# Mutating a nanobody against ribosomal protein uS5

The target is small ribosomal subunit protein uS5 from the Parcubacteria group.

Target sequence: MLGIRRVARVMAGGRRFNFSVCMVLGDKKGRVGVGLGKAADTQLAIEKASRAAKRHMITLDLTKTNSIKRNISAKYCASVVEIRPSPGRGLVAGSAVRSVLELAGVTDVTAKILSRSHNSINNARAAMKALSTIVKN

Starting nanobody, numbered sequentially along the chain: QVQLVESGGGLVQAEGSLRLSCLVSGDTSNALYMGWYRQAPGKQREFVARIFPSGKTNYADSVRGRFTISKDNSKKTLYLQMGSLQPEDTAVYYCRLDAFEDYWGQGTQVTVSS

Predicted structure:
């Protein structure tokens, strides 16, 4: 059973109107993906983003308490994200990074956006890059 | 712009070995992983193997233990070492890079004769 959450919806301006939608899919059991979809119609953009998120899904090597074994970090464009274990504190994360971690079923971590970027798409993708360092074999 | 070029395909006898290469050009700093897929005649493209920046690997069950994916970052090359080849491994093999956009090579034919 995959959960889904929208972390961004952006309308492109100019003479052509397109929506860019960023979706996070996850099973809350260590599988998570982030996808971007573009279309003139919001619902079609959501469907495209959901298919992309499925294509990008990874399976995490989580601890028995659904946390992570070590500090991880990554940069995507201007976004820099750090995620560290924080036993007993639940999930401490904000914005798009929280959505990624929550749908991945990750808990007992603290995530920080170390960059000044507020770009939800890039922050979600940076979180995915960090998680890609702790995938199952 | 990322470009992928496969090489190393060919005809090989059953139980033989072959090493595929994929030369990667462009900026790969945002990649989630790289991998190999294959498509046999009349079948859907299927996952074979992938390698993450950490060095961790995933394999399809049908190739586990026989194929080894690796990369050489200095040569910007992804490899697939295929051992104990069987006729069922006959397919076009594609290199893929996942950077939240999909980049595919043109494919290289592998034919395993009995």
């Amino acid at each position: 059973m995959l959960g889904i959450r929208r972390v961004a919806r952006v309308m492109a301006g100019g003479r052509r109107f397109n929506f860019s939608v960023c979706m996070v899919l996850g099973d809350k059991k260590g599988r998570v993906g982030v996808g971007l979809g573009k279309a003139a119609d919001t619902q079609l953009a959501i469907e495209k983003a959901s298919r992309a998120a499925k294509r990008h899904m990874i399976t995490l090597d989580l601890t028995k308490t659904n946390s992570i074994k070590r500090n991880i970090s990554a940069k995507y464009c201007a976004s820099v994200v750090e995620i560290r274990p924080s036993p007993g504190r639940g999930l401490v994360a904000g914005s798009a990074v929280r959505s990624v971690l929550e749908l991945a079923g990750v808990t007992d971590v603290t995530a920080k956006i170390l960059s000044r970027s507020h770009n939800s798409i890039n922050n979600a993708r940076a979180a995915m890059k960090a998680l890609s360092t702790i995938v199952k074999n | 712009q990322v470009q992928l070029v496969e090489s190393g395909g060919g005809l090989v006898q059953a139980e033989g070995s072959l090493r595929l290469s994929c030369l990667v050009s462009g900026d790969t700093s945002n990649a989630l992983y790289m991998g190999w897929y294959r498509q046999a005649p009349g079948k859907q493209r299927e996952f074979v193997a992938r390698i993450f920046p950490s060095g961790k690997t995933n394999y399809a069950d049908s190739v586990r233990g026989r194929f080894t994916i690796s990369k050489d970052n200095s040569k910007k090359t992804l490899y697939l070492q295929m051992g104990s080849l069987q006729p069922e491994d006959t397919a076009v093999y594609y290199c893929r890079l996942d950077a939240f956009e999909d980049y595919w090579g043109q494919g290289t034919q592998v034919t395993v004769s009995s």

Every structure and binding effect described here was predicted by computation, and none was measured.

## Round 1: Arg50Trp

Arg50Trp, in CDR2, had a negative predicted effect, so the starting design remained the current lead. The arginine had only grazed the target's Met57 and Ile58. Tryptophan might seem suited to such hydrophobic neighbours, but this variant could not be placed reliably on the target, leaving the cause unclear.

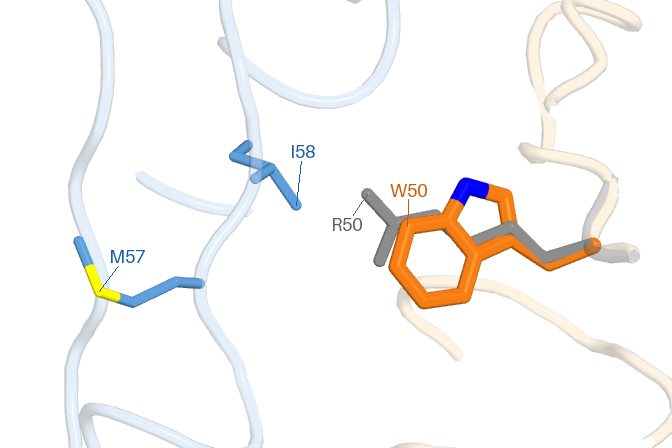
Arg50Trp is overlaid on the earlier pose, with the old side chain gray, the new one orange and target residues Met57 and Ile58 blue. Throughout, dashed lines are the polar contacts of just the one model drawn; the text follows the consensus of the predictions, so the two can differ.

## Round 2: Glu101Arg

With Glu101Arg in CDR3, the modelled interaction got stronger, and the variant became the current lead. The glutamate had made no lasting contact with the target, and the arginine merely brushed the target's His56. So faint a contact does not explain the gain.

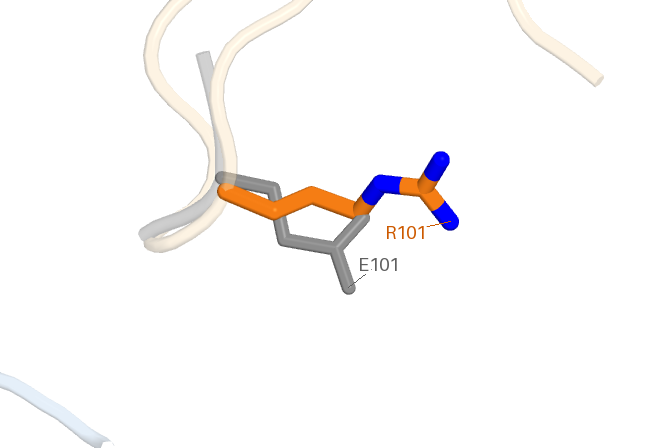
Glu101Arg is shown with no target residue near enough to draw.

## Round 3: Ala31Tyr, Thr57Ala and Asp102Gly

Combining Ala31Tyr, Thr57Ala and Asp102Gly made the modelled interaction much weaker, and all were discarded. In the current lead, Ala31 in CDR1 lightly touched the target's Lys129, Thr57 in CDR2 used its backbone to hydrogen-bond to Asn137, and Asp102 in CDR3 formed a salt bridge with Arg55. Glycine cannot make that bridge, but with no dependable structure, no single mutation could be blamed.

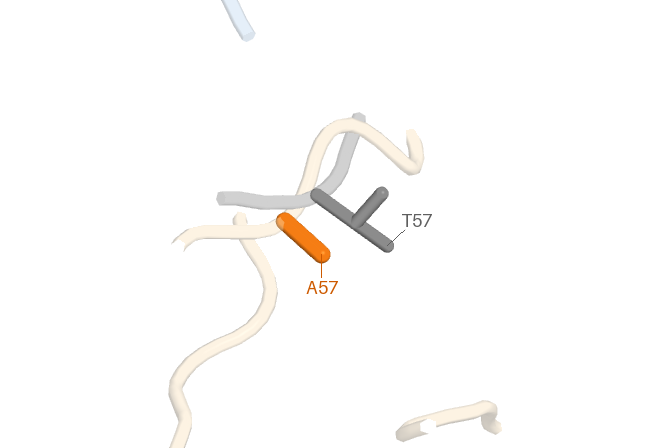
Thr57Ala appears alone, as no target residue lies close enough to draw.

## Round 4: Asn30Phe, Phe52Ser and Asn58Pro

The predicted effect of Asn30Phe, Phe52Ser and Asn58Pro was strongly negative, and the current lead stood. Asn30 in CDR1 had rested against Tyr76 on a target strand. In CDR2, Phe52 had covered the target's Ile58, Ser132 and Val135, while Asn58 hydrogen-bonded to the Lys136 backbone. Serine offers little hydrophobic surface and proline cannot donate a hydrogen bond, so several losses may have contributed. The variant's placement was uncertain.

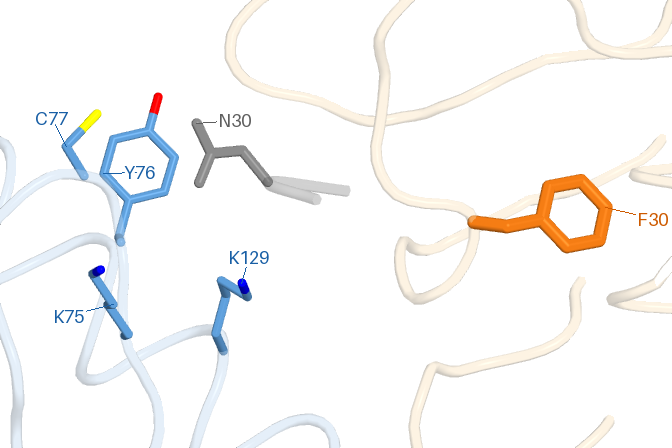
Asn30Phe is overlaid on the earlier pose beside target residues Lys75, Tyr76, Cys77 and Lys129.

## Round 5: Asn30Val

Asn30Val left the modelled interaction far weaker and was dropped. Where asparagine had lain against the target's Tyr76, valine yielded no trustworthy complex. Valine is nonpolar and branches close to the backbone, and either trait may have suited this site poorly.

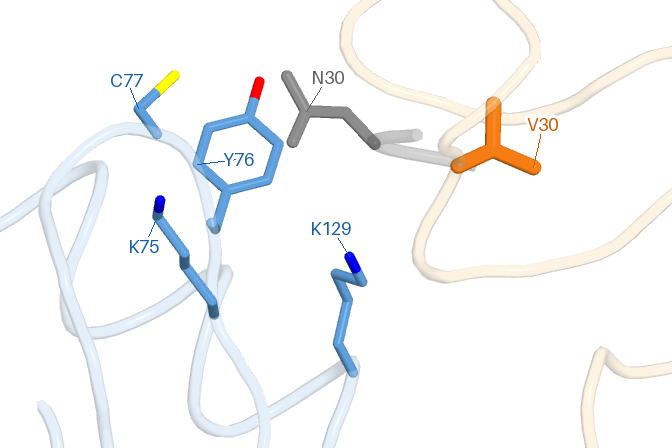
Asn30Val is superimposed on the earlier pose near target residues Tyr76, Cys77 and Lys129.

## Round 6: Asn30Asp

Asn30Asp had a large negative predicted effect and was not kept. Aspartate has nearly the shape of asparagine, yet the fit against the target's Tyr76 could no longer be modelled with confidence. Shape alone seemed insufficient, and the neutral amide's ability to donate hydrogen bonds may have mattered.

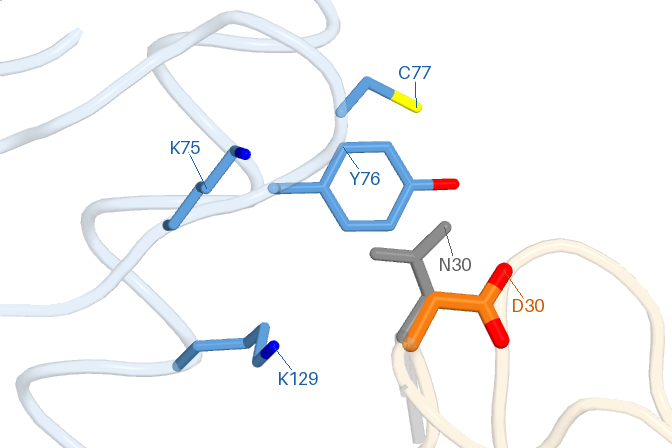
Asn30Asp is laid onto the earlier pose next to target residues Tyr76, Cys77 and Lys129.

## Round 7: Asn30Trp, Ser54Tyr and Asp98Ser

Under Asn30Trp, Ser54Tyr and Asp98Ser, the modelled interaction got much weaker, leaving the current lead unchanged. Asn30 had contacted the target's Tyr76, Ser54 in CDR2 had sat against Thr133, and Asp98 in CDR3 had leaned on His56 and hydrogen-bonded to it. Large rings could have crowded the interface, and serine may have been too short to reach His56. No reliable structure emerged, and the effects could not be separated.

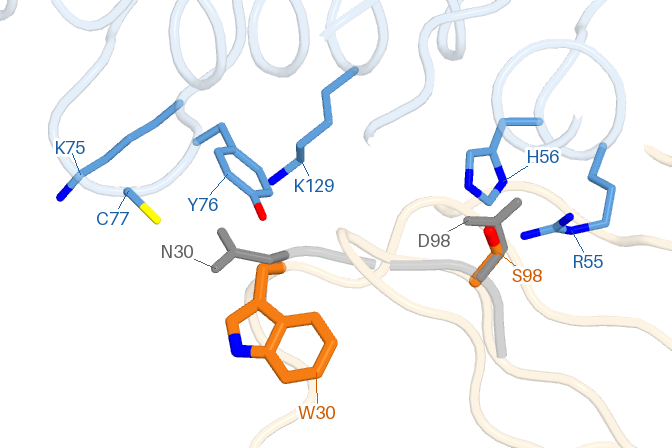
Asn30Trp and Asp98Ser are overlaid on the earlier pose with target residues including Arg55, His56 and Tyr76.

## Round 8: Tyr33Phe

For Tyr33Phe in CDR1, the predicted effect was sharply negative, and tyrosine stayed. It had hydrogen-bonded to the backbone of the target's Arg55. Phenylalanine lacks only the hydroxyl, so the loss of a convincing binding mode suggested that this group helped anchor the nanobody.

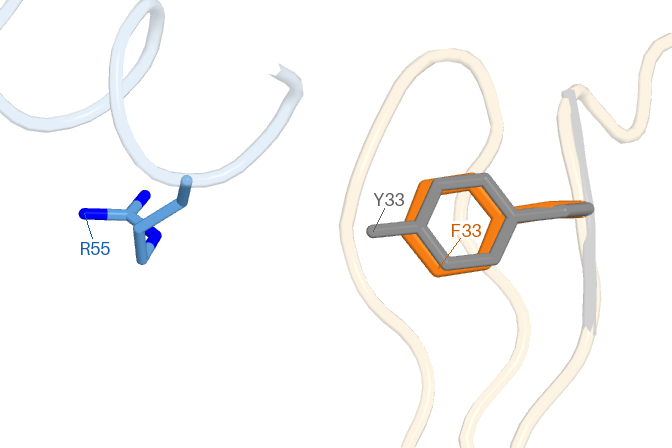
Tyr33Phe is superimposed on the earlier pose beside the target's Arg55.

## Round 9: Arg96Glu

The CDR3 mutation Arg96Glu had a positive predicted effect and gave a new current lead. Arg96 had held its positive charge close to Arg55 on a target helix. Glutamate made only marginal contact with Arg55, so relief of repulsion was a likelier explanation than a new salt bridge. The nanobody's Arg50 also gained a hydrogen bond to the backbone of the target's Met57.

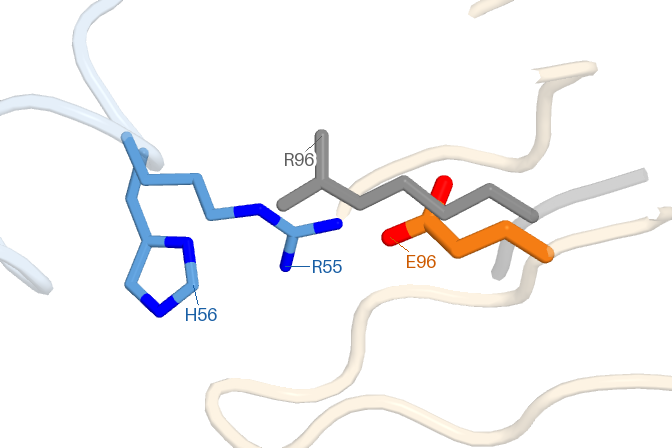
Arg96Glu is shown with target residues Arg55 and His56.

## Round 10: Arg50Trp, Asn58Gln and Phe100Ser

Together, Arg50Trp, Asn58Gln and Phe100Ser made the modelled interaction much stronger, and all entered the current lead. Trp50 traded arginine's hydrogen bond to the Met57 backbone for broad contact with the target's His56, Met57 and Ile58. The longer Gln58 kept the bond to the Lys136 backbone, added one to the Thr59 backbone, and lay against Thr59 and Val135. In CDR3, Phe100 had pressed against the target's Tyr76, Arg125, Met128 and Lys129, whereas serine only skimmed Leu36 and Tyr76.

The nanobody also shifted on the target. Its Asn30 lost a hydrogen bond to the Cys77 backbone and gained one from its own backbone to Tyr76. Leu32 moved from Met128 to Arg125, Tyr33 now bonded to the His56 backbone, and Ser29 lost its backbone bond to Lys129.

Arg50Trp alone had been unfavorable in round 1, so its value apparently depended on the other mutations, here or in earlier rounds. Shrinking residue 100 may have allowed the shift, but no mutation could be credited individually.

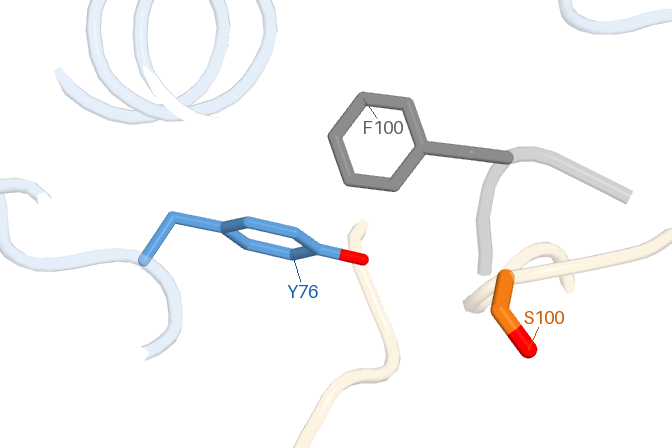
Phe100Ser is shown near the target's Tyr76, with the old nanobody laid onto the new pose.

## Round 11: Gln58Asp

Gln58Asp was rejected, as the modelled interaction got far weaker. Glutamine had bridged the backbones of the target's Thr59 and Lys136 while contacting Val135. Aspartate is shorter and, when charged, cannot donate hydrogen bonds to backbone carbonyls. That may be why the variant found no well-defined position.

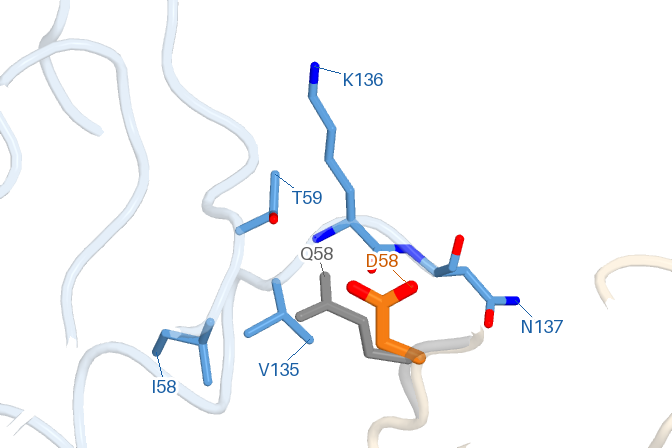
Gln58Asp is overlaid on the earlier pose among target residues Ile58, Thr59, Val135, Lys136 and Asn137.

## Round 12: Leu32Thr

A strongly negative predicted effect followed Leu32Thr in CDR1, and leucine was retained. It had nestled against Arg125 and Lys129 on a target helix. Although charged at their tips, these residues have long hydrocarbon stems that a shorter, more polar threonine would probably cover poorly. The variant gave no reliable complex.

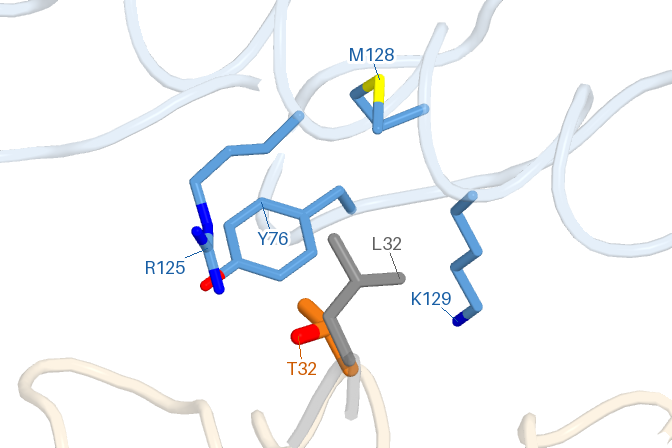
Leu32Thr is laid onto the earlier pose by target residues Tyr76, Arg125, Met128 and Lys129.

## Round 13: Leu32Val

Leu32Val made the modelled interaction weaker, so the current lead was kept. Valine still met the target's Lys129 but contacted Tyr76 in place of Arg125. The nanobody's backbone hydrogen bond to Tyr76 passed from Asn30 to Ala99. Valine fared better than the similarly shaped threonine, suggesting that hydrophobicity helped and that leucine's reach mattered too.

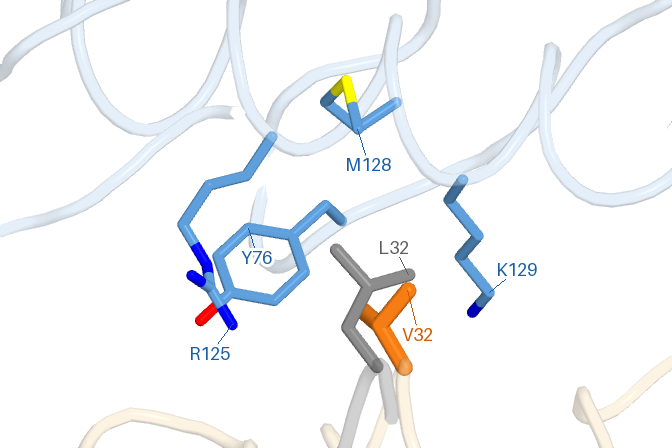
Leu32Val is shown with target residues Tyr76, Arg125, Met128 and Lys129.

## Round 14: Tyr33Thr

With Tyr33Thr, the predicted effect was heavily negative, and the mutation was set aside. Tyrosine had hydrogen-bonded to the backbone of the target's His56 and lain against His56 and Ile58. Threonine keeps a hydroxyl but lacks the ring and its reach, and its complex was uncertain. Taken with Tyr33Phe, this suggested that both ring and hydroxyl were needed.

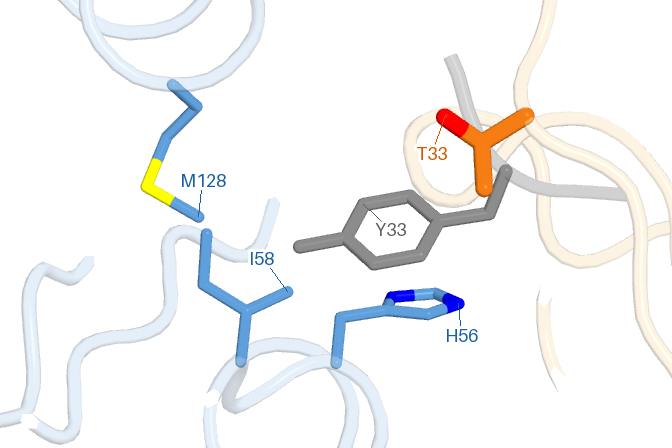
Tyr33Thr is superimposed on the earlier pose near target residues His56, Ile58 and Met128.

## Round 15: Leu32Phe, Trp50Tyr and Asp102Gln

The modelled interaction got much weaker with Leu32Phe, Trp50Tyr and Asp102Gln, and none was carried forward. Leu32 had fitted against the target's Arg125 and Lys129, Trp50 had covered His56 through Ile58, and Asp102 had paired with Arg55. Added bulk at 32, a smaller ring at 50 or the lost charge at 102 could each have contributed. No dependable structure was available to distinguish them.

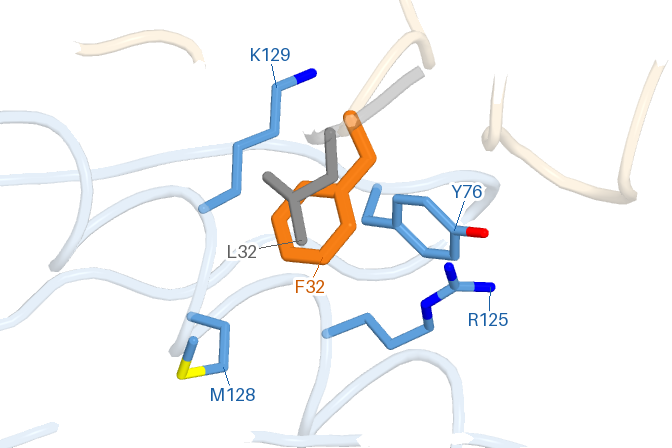
Leu32Phe is shown alongside target residues Tyr76, Arg125, Met128 and Lys129.

## Round 16: Tyr59Trp

Tyr59Trp, in CDR2, had a negative predicted effect, and the current lead kept its tyrosine. Both rings rested on Asn137 at the end of the target chain. The larger ring found no new partner, and the contacts did not explain the decline.

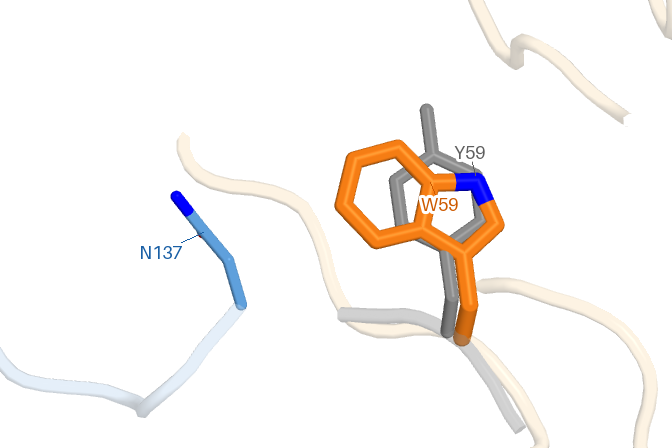
Tyr59Trp is shown beside the target's Asn137.

## Round 17: Asn30Ser

Asn30Ser weakened the modelled interaction and was not adopted. Like asparagine, serine lay against the target's Tyr76 and hydrogen-bonded to it through the backbone, so the contacts revealed no clear cause. It was the mildest replacement tried here, consistent with a preference for a compact, neutral polar residue, although the others were tested before the nanobody shifted.

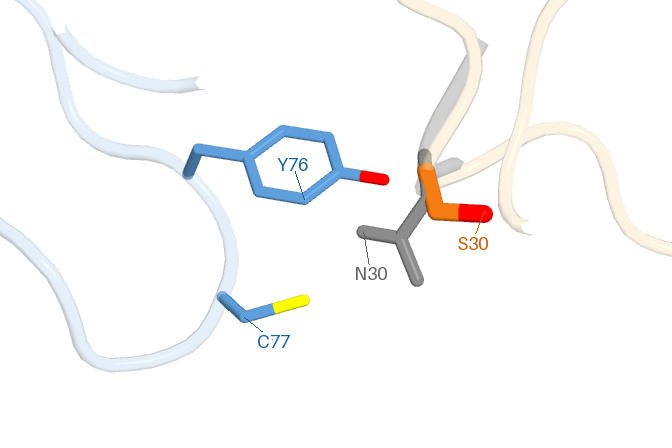
Asn30Ser is shown with target residues Tyr76 and Cys77.

## The resulting design

The best design came from round 10 and carried Arg50Trp, Asn58Gln, Arg96Glu, Phe100Ser and Glu101Arg. Its modelled interaction was much stronger than the starting design's, and its interface was predicted with confidence.

Final sequence: QVQLVESGGGLVQAEGSLRLSCLVSGDTSNALYMGWYRQAPGKQREFVAWIFPSGKTQYADSVRGRFTISKDNSKKTLYLQMGSLQPEDTAVYYCELDASRDYWGQGTQVTVSS

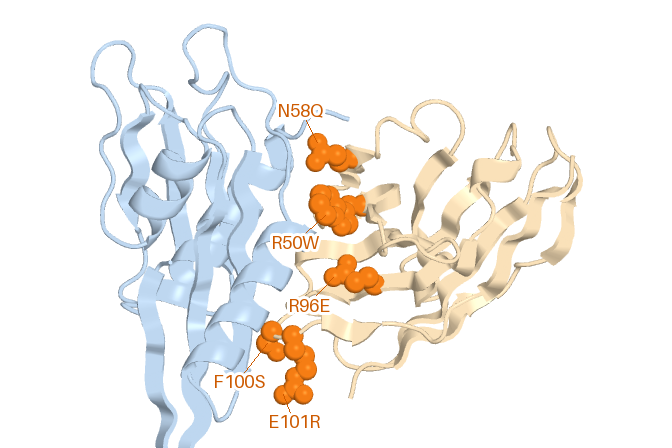
The whole final complex shows the target in pale blue and the nanobody in pale orange, with side chains that differ from the start as orange spheres.

## What this target wants from a binder

Around the target's Arg55 and His56, the predictions favored acidic partners. The nanobody's Asp102 paired with Arg55, Glu96 hydrogen-bonded to His56, and Asp98 lay against His56 while forming a salt bridge with Arg125. Framework residues Tyr37 and Trp104 also contacted Arg55.

For the target surface spanning His56 to Ile58 and Val135, the models favored aromatic side chains: tyrosine with its hydroxyl at nanobody position 33, phenylalanine at 52, and tryptophan at 50 in combination with Gln58 and Ser100. Glutamine at 58 supplied a long, neutral amide for the backbones of the target's Thr59 and Lys136, while the nanobody's Thr57, Tyr59 and Arg64 engaged Asn137. In CDR1, the preferred residues were leucine at 32, against the target's Arg125 and Lys129, and asparagine at 30, against Tyr76.

The predictions argued against a positive charge at 96, aspartate at 30 or 58, hydrophobic replacements at 30, shorter side chains at 32, tryptophan at 59, and loss of either the ring or the hydroxyl at 33.